User: An arginine on one of the target's strands stands out amid the many acidic residues of this site. The target is a PPC domain-containing protein from Bacillota, possibly just one domain of it, and the binder is an antibody Fv.

Target: MEYKIFANGNEPVIALRLDPGDEMIASILEVGEKENIQAATIEGIGATDDVTIGIMDLNAKEYKLTHYTEPFEITAIAGNLSRKDGKAYLHSHINLGGVDGVVKGGHLDRCVISVTAEIFIRVIDGAIHRTYHDGIGINQMIF

Starting design: VH: QVQLVQSGAEVKKPGASVKVSCKAFGYTFTSHQIHWVRQAPGQGLEWVGWINPGLGYANYAQKFQGRVTMTRDTSISTAYMELSRLRSDDTAVYYCARLGRTSPTLDIWGQGTMVTVSS VL: DIQMTQSPSSVSASVGDRVTIACRASESIKSYLNWYQQRPGKAPQLLIYAASNLASGVPSRFSGSGSGTDFTLTINSLQPEDFATYYCQQFLDYPYTFGGGTKLEIK

In silico complex, binder last:
């Protein structure tokens, strides 16, 4: 992967390109740690042929995961960076466009890039922290 | 019946190259990555890399970067792994395996191809 | 790279015994852990996927557990056909590294 930082006062914008074989979550978290990002928005597009998405099961307090191996267009990834236990934390959802024109989407758990991904990270001046919420089973934003 | 069938054993000298084939049966070849894994005699499993058969993109473990090339011929549903500048420590059984649909796994394996590198 | 440490490297047990094999990742791999069985002279076969799910046709005496960094494979009531080497593999991020293997031998 490669990225470039575009200055914008205390809220820089980072353009990130992922290459074939890069895993999206690990790549975004690497940038979040290296650049000491405390809060940001994430958006992007790309392509994948090895992707896992989930729907939260509130009774089990875990994601029910589905894996796809066929080629998909990543028509949207949307998410945010924050901090949990002093580490970068990514929460993101993805939409996948298939050859049949059907869109599949959900919580992103793992995404290996097949061709490219193009992601913009917009830094927010400030910090957002997360703590595990035992009642609903998620890492909740704390204000 | 889903299976992967590999080419036969090879004996090579140091400095040579070897090209192992892996033919897919019973599924859509272009819908699953093909991974390559090797096993030296009496040793464990070592991941070499993968190829996307539809697009032809490949990704290699750093240890093999610059010596391995993975290709395919979609018209005959066959993947290839070529390893160049062979050394005696490249002596191993080389397996191809398919990326699994249910989860990220290697769910179907070829029978293996023994490559022996000796002077 | 994510390192996978497997223990023990070998174990001797009798038919009917219960055996537990451990696998540890150098960093969290969530539940992206697979177990493979390799019988002597054969290719590996998928045994457990996503830490705890049995692959198709795998007997119920096999079970997997764990998440994050610490995982176990358990074989209840060993059978003669269970003599094999068992490998864990992480499948979160490349390179998709294997554990060193655990050789299961009958007493």
């Amino acid at each position: 992967m490669e990225y470039k930082i575009f200055a914008n006062g205390n809220e820089p914008v980072i353009a990130l390109r992922l290459d074939p074989g890069d895993e999206m979550i690990a790549s975004i978290l690497e940038v979040g740690e290296k650049e000491n990002i405390q809060a940001a928005t994430i958006e992007g597009i790309g392509a994948t042929d090895d992707v896992t998405i989930g729907i939260m099961d509130l009774n089990a307090k875990e994601y029910k995961l589905t894996h796809y191996t066929e080629p998909f267009e990543i028509t949207a990834i949307a998410g945010n960076l924050s901090r949990k236990d002093g580490k970068a934390y990514l929460h993101s959802h993805i939409n996948l466009g298939g050859v049949d024109g059907v869109v599949k989407g959900g919580h992103l758990d793992r995404c290996v890039i097949s061709v490219t991904a193009e992601i913009f990270i917009r830094v927010i001046d400030g910090a957002i922290h997360r703590t595990y919420h035992d009642g609903i089973g998620i890492n909740q934003m704390i204000f | 019946q889903v299976q992967l069938v590999q080419s036969g054993a090879e004996v090579k000298k140091p400095g040579a190259s070897v090209k192992v084939s892996c033919k897919a049966f019973g599924y859509t070849f272009t819908s699953h990555q093909i991974h390559w894994v090797r096993q030296a005699p009496g040793q464990g499993l070592e991941w070499v890399g993968w190829i996307n058969p539809g697009l032809g993109y490949a990704n290699y473990a750093q240890k093999f970067q610059g010596r391995v090339t993975m290709t395919r011929d979609t018209s005959i549903s066959t993947a290839y792994m070529e390893l160049s500048r062979l050394r005696s420590d490249d002596t191993a059984v080389y397996y191809c395996a398919r990326l699994g649909r249910t989860s990220p796994t290697l769910d179907i394996w070829g029978q293996g191809t023994m490559v022996t590198v000796s002077s | 790279d994510i390192q996978m440490t497997q223990s023990p490297s070998s174990v001797s047990a009798s038919v009917g015994d219960r055996v537990t094999i451990a696998c540890r990742a150098s960093e969290s791999i969530k539940s992206y852990l697979n177990w493979y069985q390799q019988r002597p002279g054969k290719a590996p076969q998928l045994l457990i996927y996503a830490a705890s799910n049995l692959a198709s046709g795998v007997p119920s005496r096999f079970s997997g557990s764990g998440s994050g960094t610490d995982f176990t494979l358990t074989i209840n009531s060993l059978q003669p056909e269970d003599f094999a080497t068992y490998y864990c593999q992480q499948f979160l991020d490349y390179p998709y590294t294997f554990g060193g293997g655990t050789k299961l031998e009958i007493k």

How do they meet?

Reply: All structures and outcomes here are computed, with binding judged from the predicted interface and untested by experiment. Numbering is sequential along each chain; H: and L: mark the antibody's heavy and light chains, and unprefixed residues are the target's.

That arginine, Arg110, hydrogen-bonds to L:Tyr96 and the backbones of L:Phe91 and L:Leu92. CDR-L1 meets neighbouring Asp109, CDR-H3 lies along His67, Thr69 and Glu70, and H:Gln33 and H:Asn52 hydrogen-bond to Asp49. Each mutant is compared with the template, the best design so far.

User: What does H:H32T/L:D93L do?

Reply: It is predicted to stabilize the complex and becomes the template. In CDR-H1, H:Thr32 rests against Thr69, which the histidine only grazes. In CDR-L3, L:Leu93 packs against Glu23 and the helix residue Ala26, where the aspartate makes little contact. Removing a negative charge near Glu23 may also help, though this mutant cannot separate the two changes.

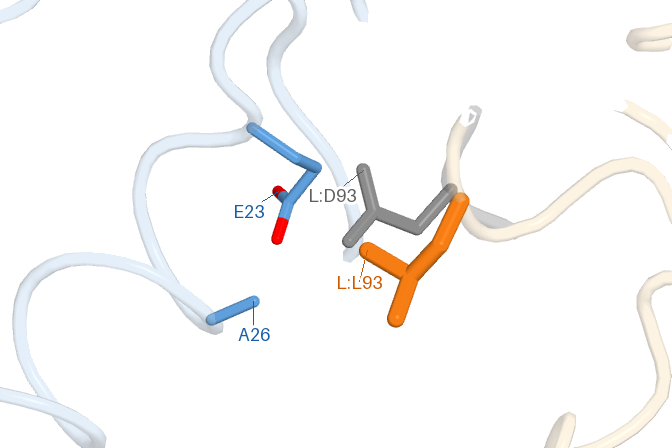
L:D93L beside Glu23 and Ala26, with the old side chain gray, the new one orange and target residues blue. Throughout, dashed lines are the polar contacts of just the one model drawn; the text counts only contacts that most of the models share.

User: And H:T102D?

Reply: Predicted affinity decreases, so the template stays. Threonine and aspartate alike only brush His67 from this CDR-H3 position, and the contacts do not explain the loss.

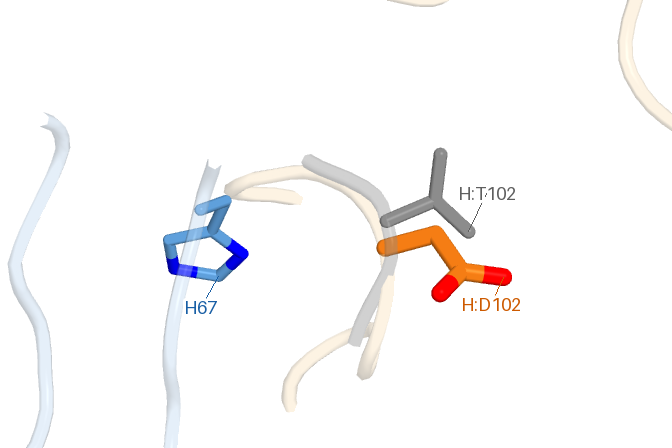
H:T102D with target His67.

User: How does H:T102S/L:L92E fare?

Reply: It is predicted to be very damaging and is dropped. H:Ser102 stays at the fringe of His67. L:Leu92 packs against Arg110 and bonds to it through the backbone, whereas the glutamate does neither and sits near Glu23. The backbone bond from H:Arg101 to His67 also disappears. Repulsion by Glu23 is a plausible cause, but the serine may contribute.

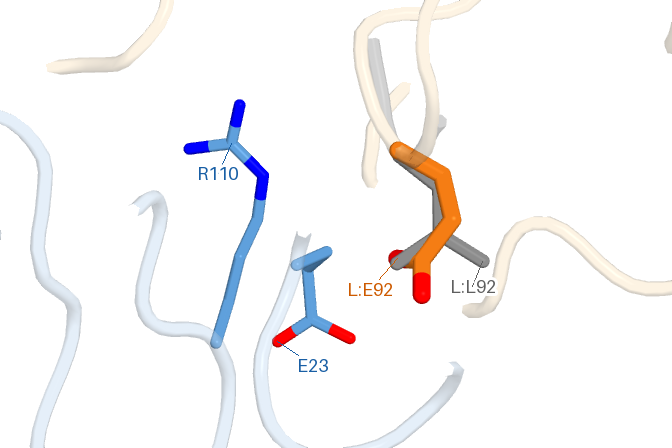
L:L92E with target Glu23 and Arg110.

User: What about H:N52K?

Reply: It is predicted to destabilize the complex, so the asparagine remains. The lysine in CDR-H2 replaces a hydrogen bond to Asp49 with a salt bridge. However, H:Gln33 switches from Asp49 to Asp50, H:Thr32 comes off Thr69, and H:Tyr57 comes off Val115. The longer side chain seems to pair its charge at the expense of the surrounding fit.

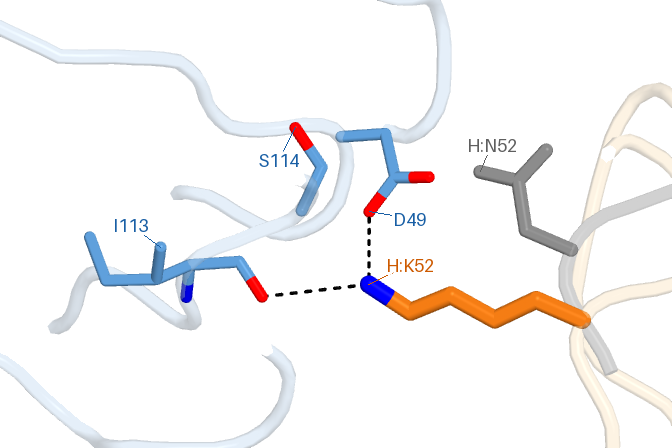
H:N52K with target Asp49, Ile113 and Ser114.

User: What happens with H:S31N/L:Y32W?

Reply: Predicted affinity falls, and neither change is kept. H:Asn31 retains the backbone bond to Thr69 and adds one to the backbone of Glu70, while H:Arg101 gains a hydrogen bond to Thr69. In CDR-L1, tryptophan lies against Thr52 and Arg110 but gives up the tyrosine's hydrogen bond and packing with Asp109. L:Leu92 also loses its bond to Arg110. The light-chain losses may outweigh the heavy-chain gains.

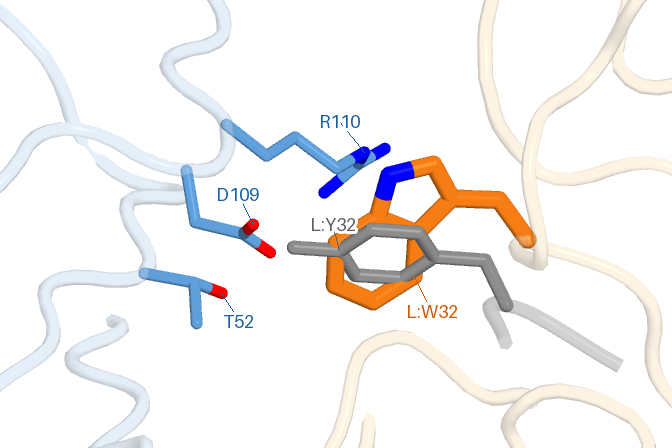
L:Y32W with target Thr52, Asp109 and Arg110.

User: And L:K30R?

Reply: This change is predicted to be advantageous and joins the template. Both residues hydrogen-bond to the backbone of Asp109. Arginine also makes a salt bridge to it, which the lysine shows in the starting design but not in the outgoing template. The broad guanidinium group may reach backbone and carboxylate together more readily.

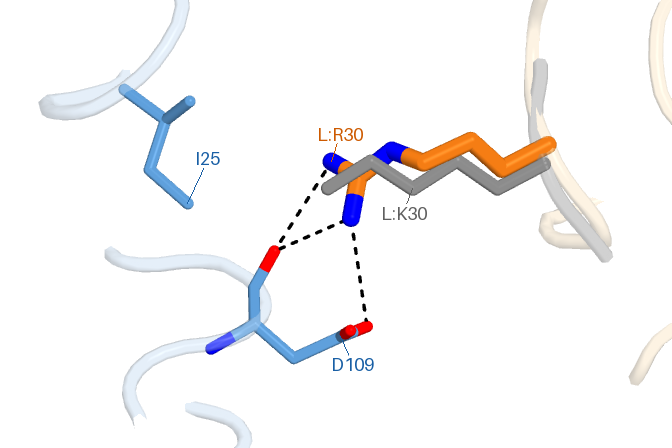
L:K30R with target Ile25 and Asp109.

User: What does the reversal H:T32H do?

Reply: It is predicted to destabilize the complex greatly, so threonine stays. Histidine makes only glancing contact with Thr69, and L:Leu93 slips off Ala26. With this position changed alone, threonine appears to matter in its own right, probably because a compact side chain fits against Thr69 better than a ring.

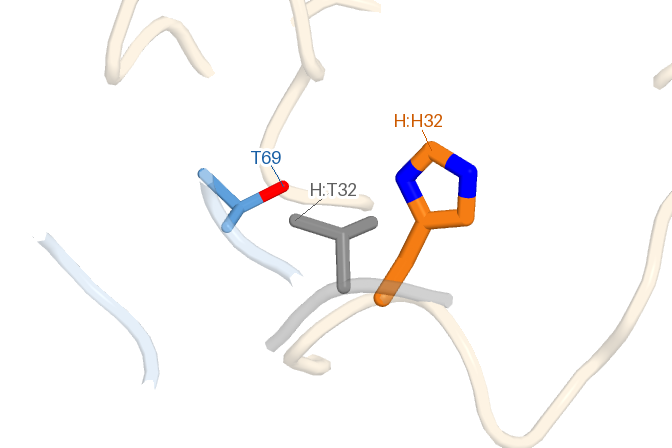
H:T32H with target Thr69.

User: How about H:G100L/L:Y32D?

Reply: It is predicted to be severely damaging and is set aside. In the template, the backbone of H:Gly100 bonds to His67, while L:Tyr32 bonds to Asp109 and leans on Arg110. The mutant cannot be placed reliably on the target, so its contacts are unknown. Leucine might crowd CDR-H3 and aspartate might repel Asp109, but neither effect is isolated.

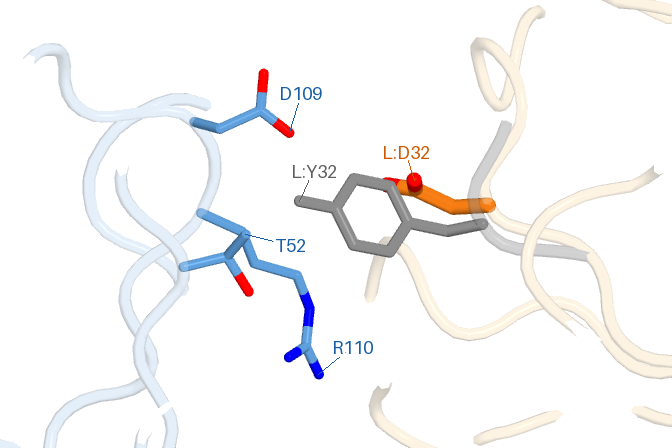
L:Y32D laid onto the template's pose, with target Thr52, Asp109 and Arg110.

User: What comes of L:L92G?

Reply: Predicted affinity decreases sharply, and leucine is retained. Glycine loses the backbone bond to Arg110 and only skims that residue and Glu23, while L:Leu93 leaves Glu23 and Ala26. Glutamate here also lacks that bond, suggesting that the leucine side chain helps hold the CDR-L3 backbone in position.

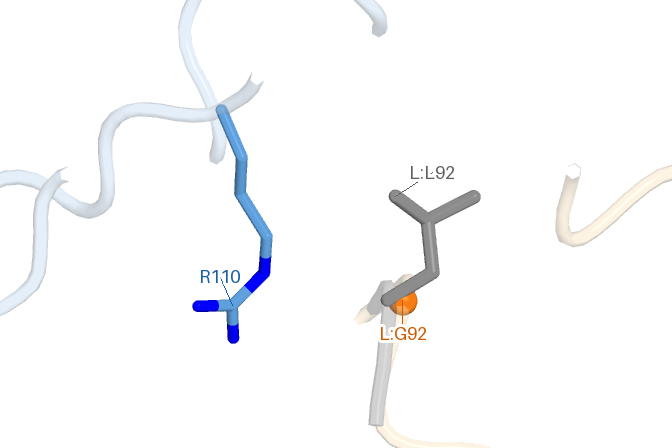
L:L92G with target Arg110.

User: And H:A58T?

Reply: Predicted affinity increases, making this mutant the template. The alanine in CDR-H2 has no steady contact with the target, and threonine only just reaches Pro20. Nearby, though, H:Trp50 now packs against Pro20 and Gly21, and H:Asn59 against Gly21. The benefit looks indirect: the branched side chain may settle its neighbours against this target loop.

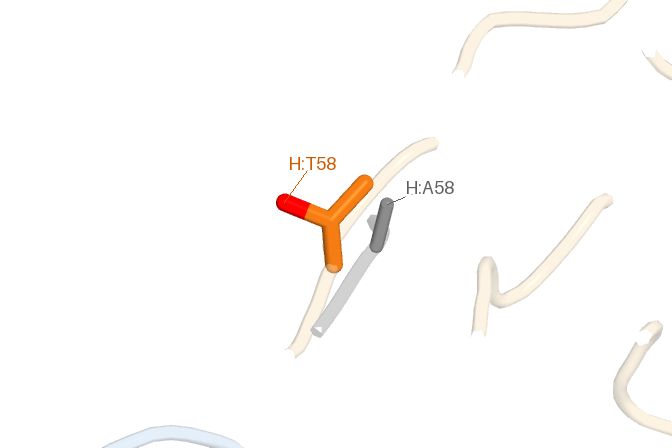
H:A58T, with no target residue near enough to be drawn.

User: What does H:T32H do on this template?

Reply: It is again predicted to be very damaging, and threonine stays. Whereas H:Thr32 sits against Thr69, the histidine mutant has no dependable placement. The added CDR-H2 packing does not appear to compensate.

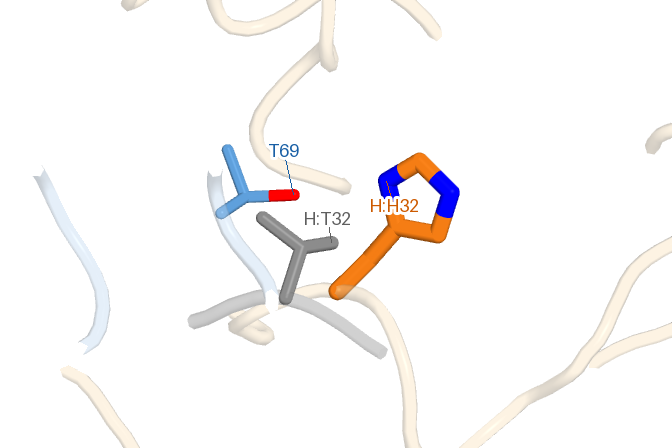
H:T32H in the H:Thr58 background, with target Thr69.

User: What about H:G100Y?

Reply: It is predicted to destabilize the complex strongly and is not kept. Glycine bonds to His67 through its backbone, but with tyrosine the binding arrangement is uncertain. As the leucine-containing mutant also suggests, this spot may lack room for bulk or need a backbone shape that glycine adopts easily.

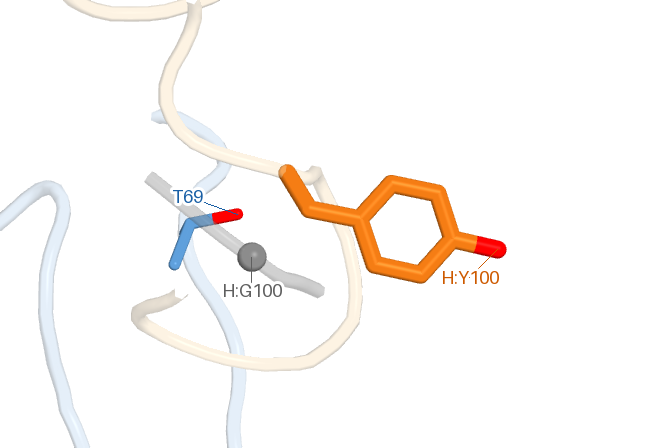
H:G100Y with target Thr69.

User: How does L:L93I compare?

Reply: It is predicted to be tolerated, with essentially no difference, so the template keeps leucine. Isoleucine preserves the packing against Glu23 but not Ala26, which suggests that the Ala26 contact is dispensable.

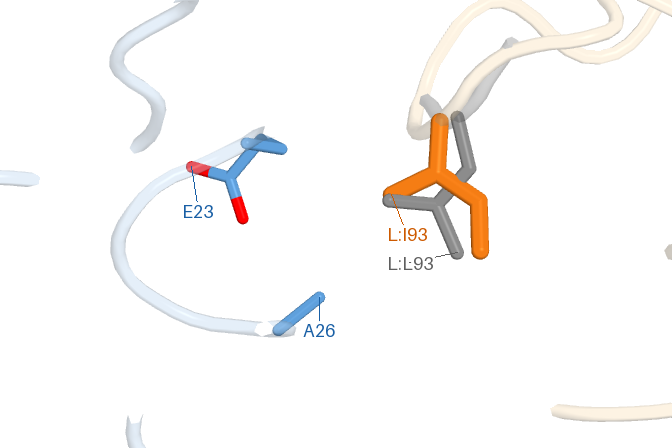
L:L93I with target Glu23 and Ala26.

User: And H:P104A?

Reply: Predicted affinity drops steeply, so proline remains. Its ring lies against His67 and Arg110, while the alanine mutant yields no trustworthy pose. Proline probably supplies both a packing surface and stiffness for CDR-H3.

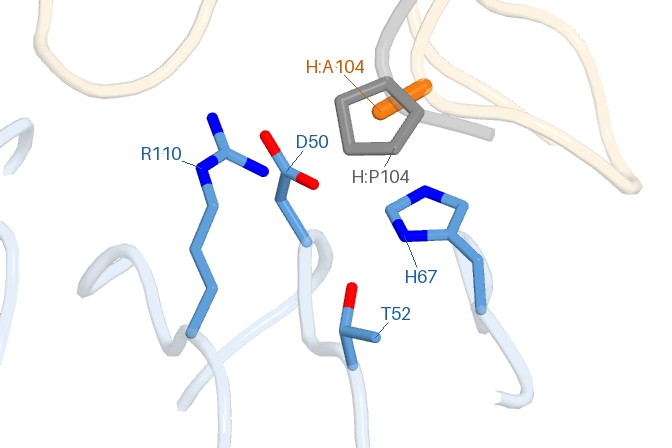
H:P104A with target Asp50, Thr52, His67 and Arg110.

User: What is the effect of H:L99R?

Reply: It is predicted to be highly damaging and is discarded. Leucine nestles against Asp50, His67 and Thr69. Arginine instead forms a salt bridge with Asp49, packs against Asp49 and Thr69, and bonds to their backbones. The backbone from H:Gly100 to H:Thr102 also gains bonds to Thr69. Yet H:Ser31 and H:Thr32 lose their hold on Thr69, and H:Gln33 its bond to Asp49. The new polar contacts seem to displace CDR-H1 without making up for it.

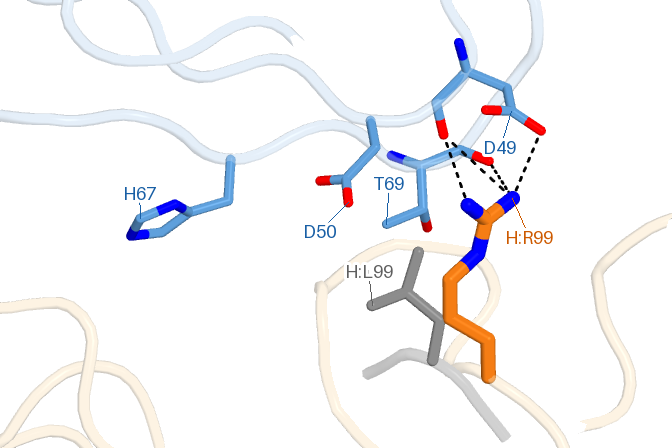
H:L99R with target Asp49, Asp50, His67 and Thr69.

User: How about H:S103P?

Reply: It is predicted to destabilize the complex severely, leaving the template unchanged. Serine hardly contacts His67, and the mutant's position on the target is unresolved, so contacts offer no explanation. Proline may force an unsuitable bend in CDR-H3.

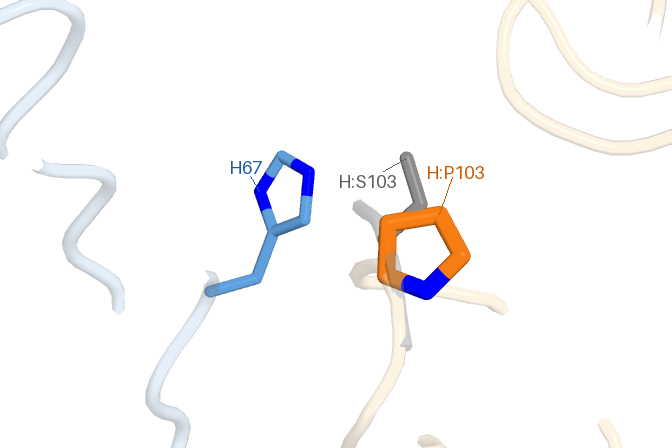
H:S103P with target His67.

User: Which design is best overall?

Reply: The one carrying H:H32T/H:A58T/L:K30R/L:D93L. It is predicted to form a far more stable complex than the starting design, and its interface is modelled with confidence.

Final design: VH: QVQLVQSGAEVKKPGASVKVSCKAFGYTFTSTQIHWVRQAPGQGLEWVGWINPGLGYTNYAQKFQGRVTMTRDTSISTAYMELSRLRSDDTAVYYCARLGRTSPTLDIWGQGTMVTVSS VL: DIQMTQSPSSVSASVGDRVTIACRASESIRSYLNWYQQRPGKAPQLLIYAASNLASGVPSRFSGSGSGTDFTLTINSLQPEDFATYYCQQFLLYPYTFGGGTKLEIK

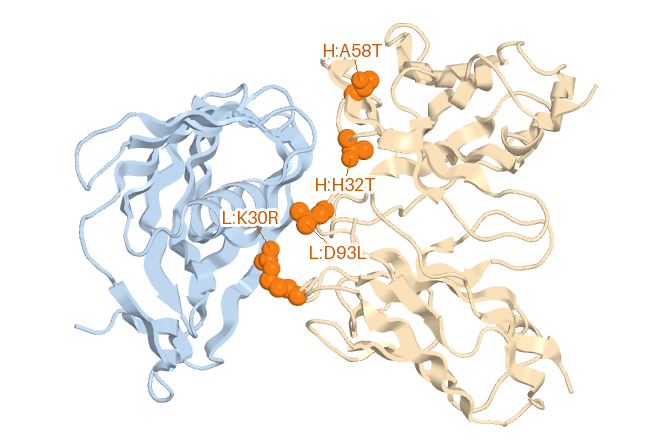
The whole final complex, with the target pale blue, the binder pale orange and side chains that differ from the start as orange spheres.

User: What does this target want from a binder?

Reply: Around Asp109 and Arg110, the predictions favor L:Arg30 for charge pairing, L:Tyr32 for its ring and hydroxyl, and L:Leu92 to support backbone bonding. Beside Glu23, they accept leucine or isoleucine at L:93. Along His67 and Thr69, they favor compact H:Thr32, nonpolar H:Leu99, and a CDR-H3 that keeps H:Gly100, H:Ser103 and H:Pro104. Asp49 is best met by the neutral amides of H:Gln33 and H:Asn52, while H:Thr58 appears to help its neighbours cover Pro20 and Gly21.

The predictions disfavor histidine at H:32, bulk at H:100, aspartate at H:102, proline at H:103 and glycine at L:92, and probably acidic side chains near Glu23 or Asp109. Although the site is acidic, they also disfavor H:Lys52 and H:Arg99, whose salt bridges to Asp49 come with the loss of neighbouring contacts.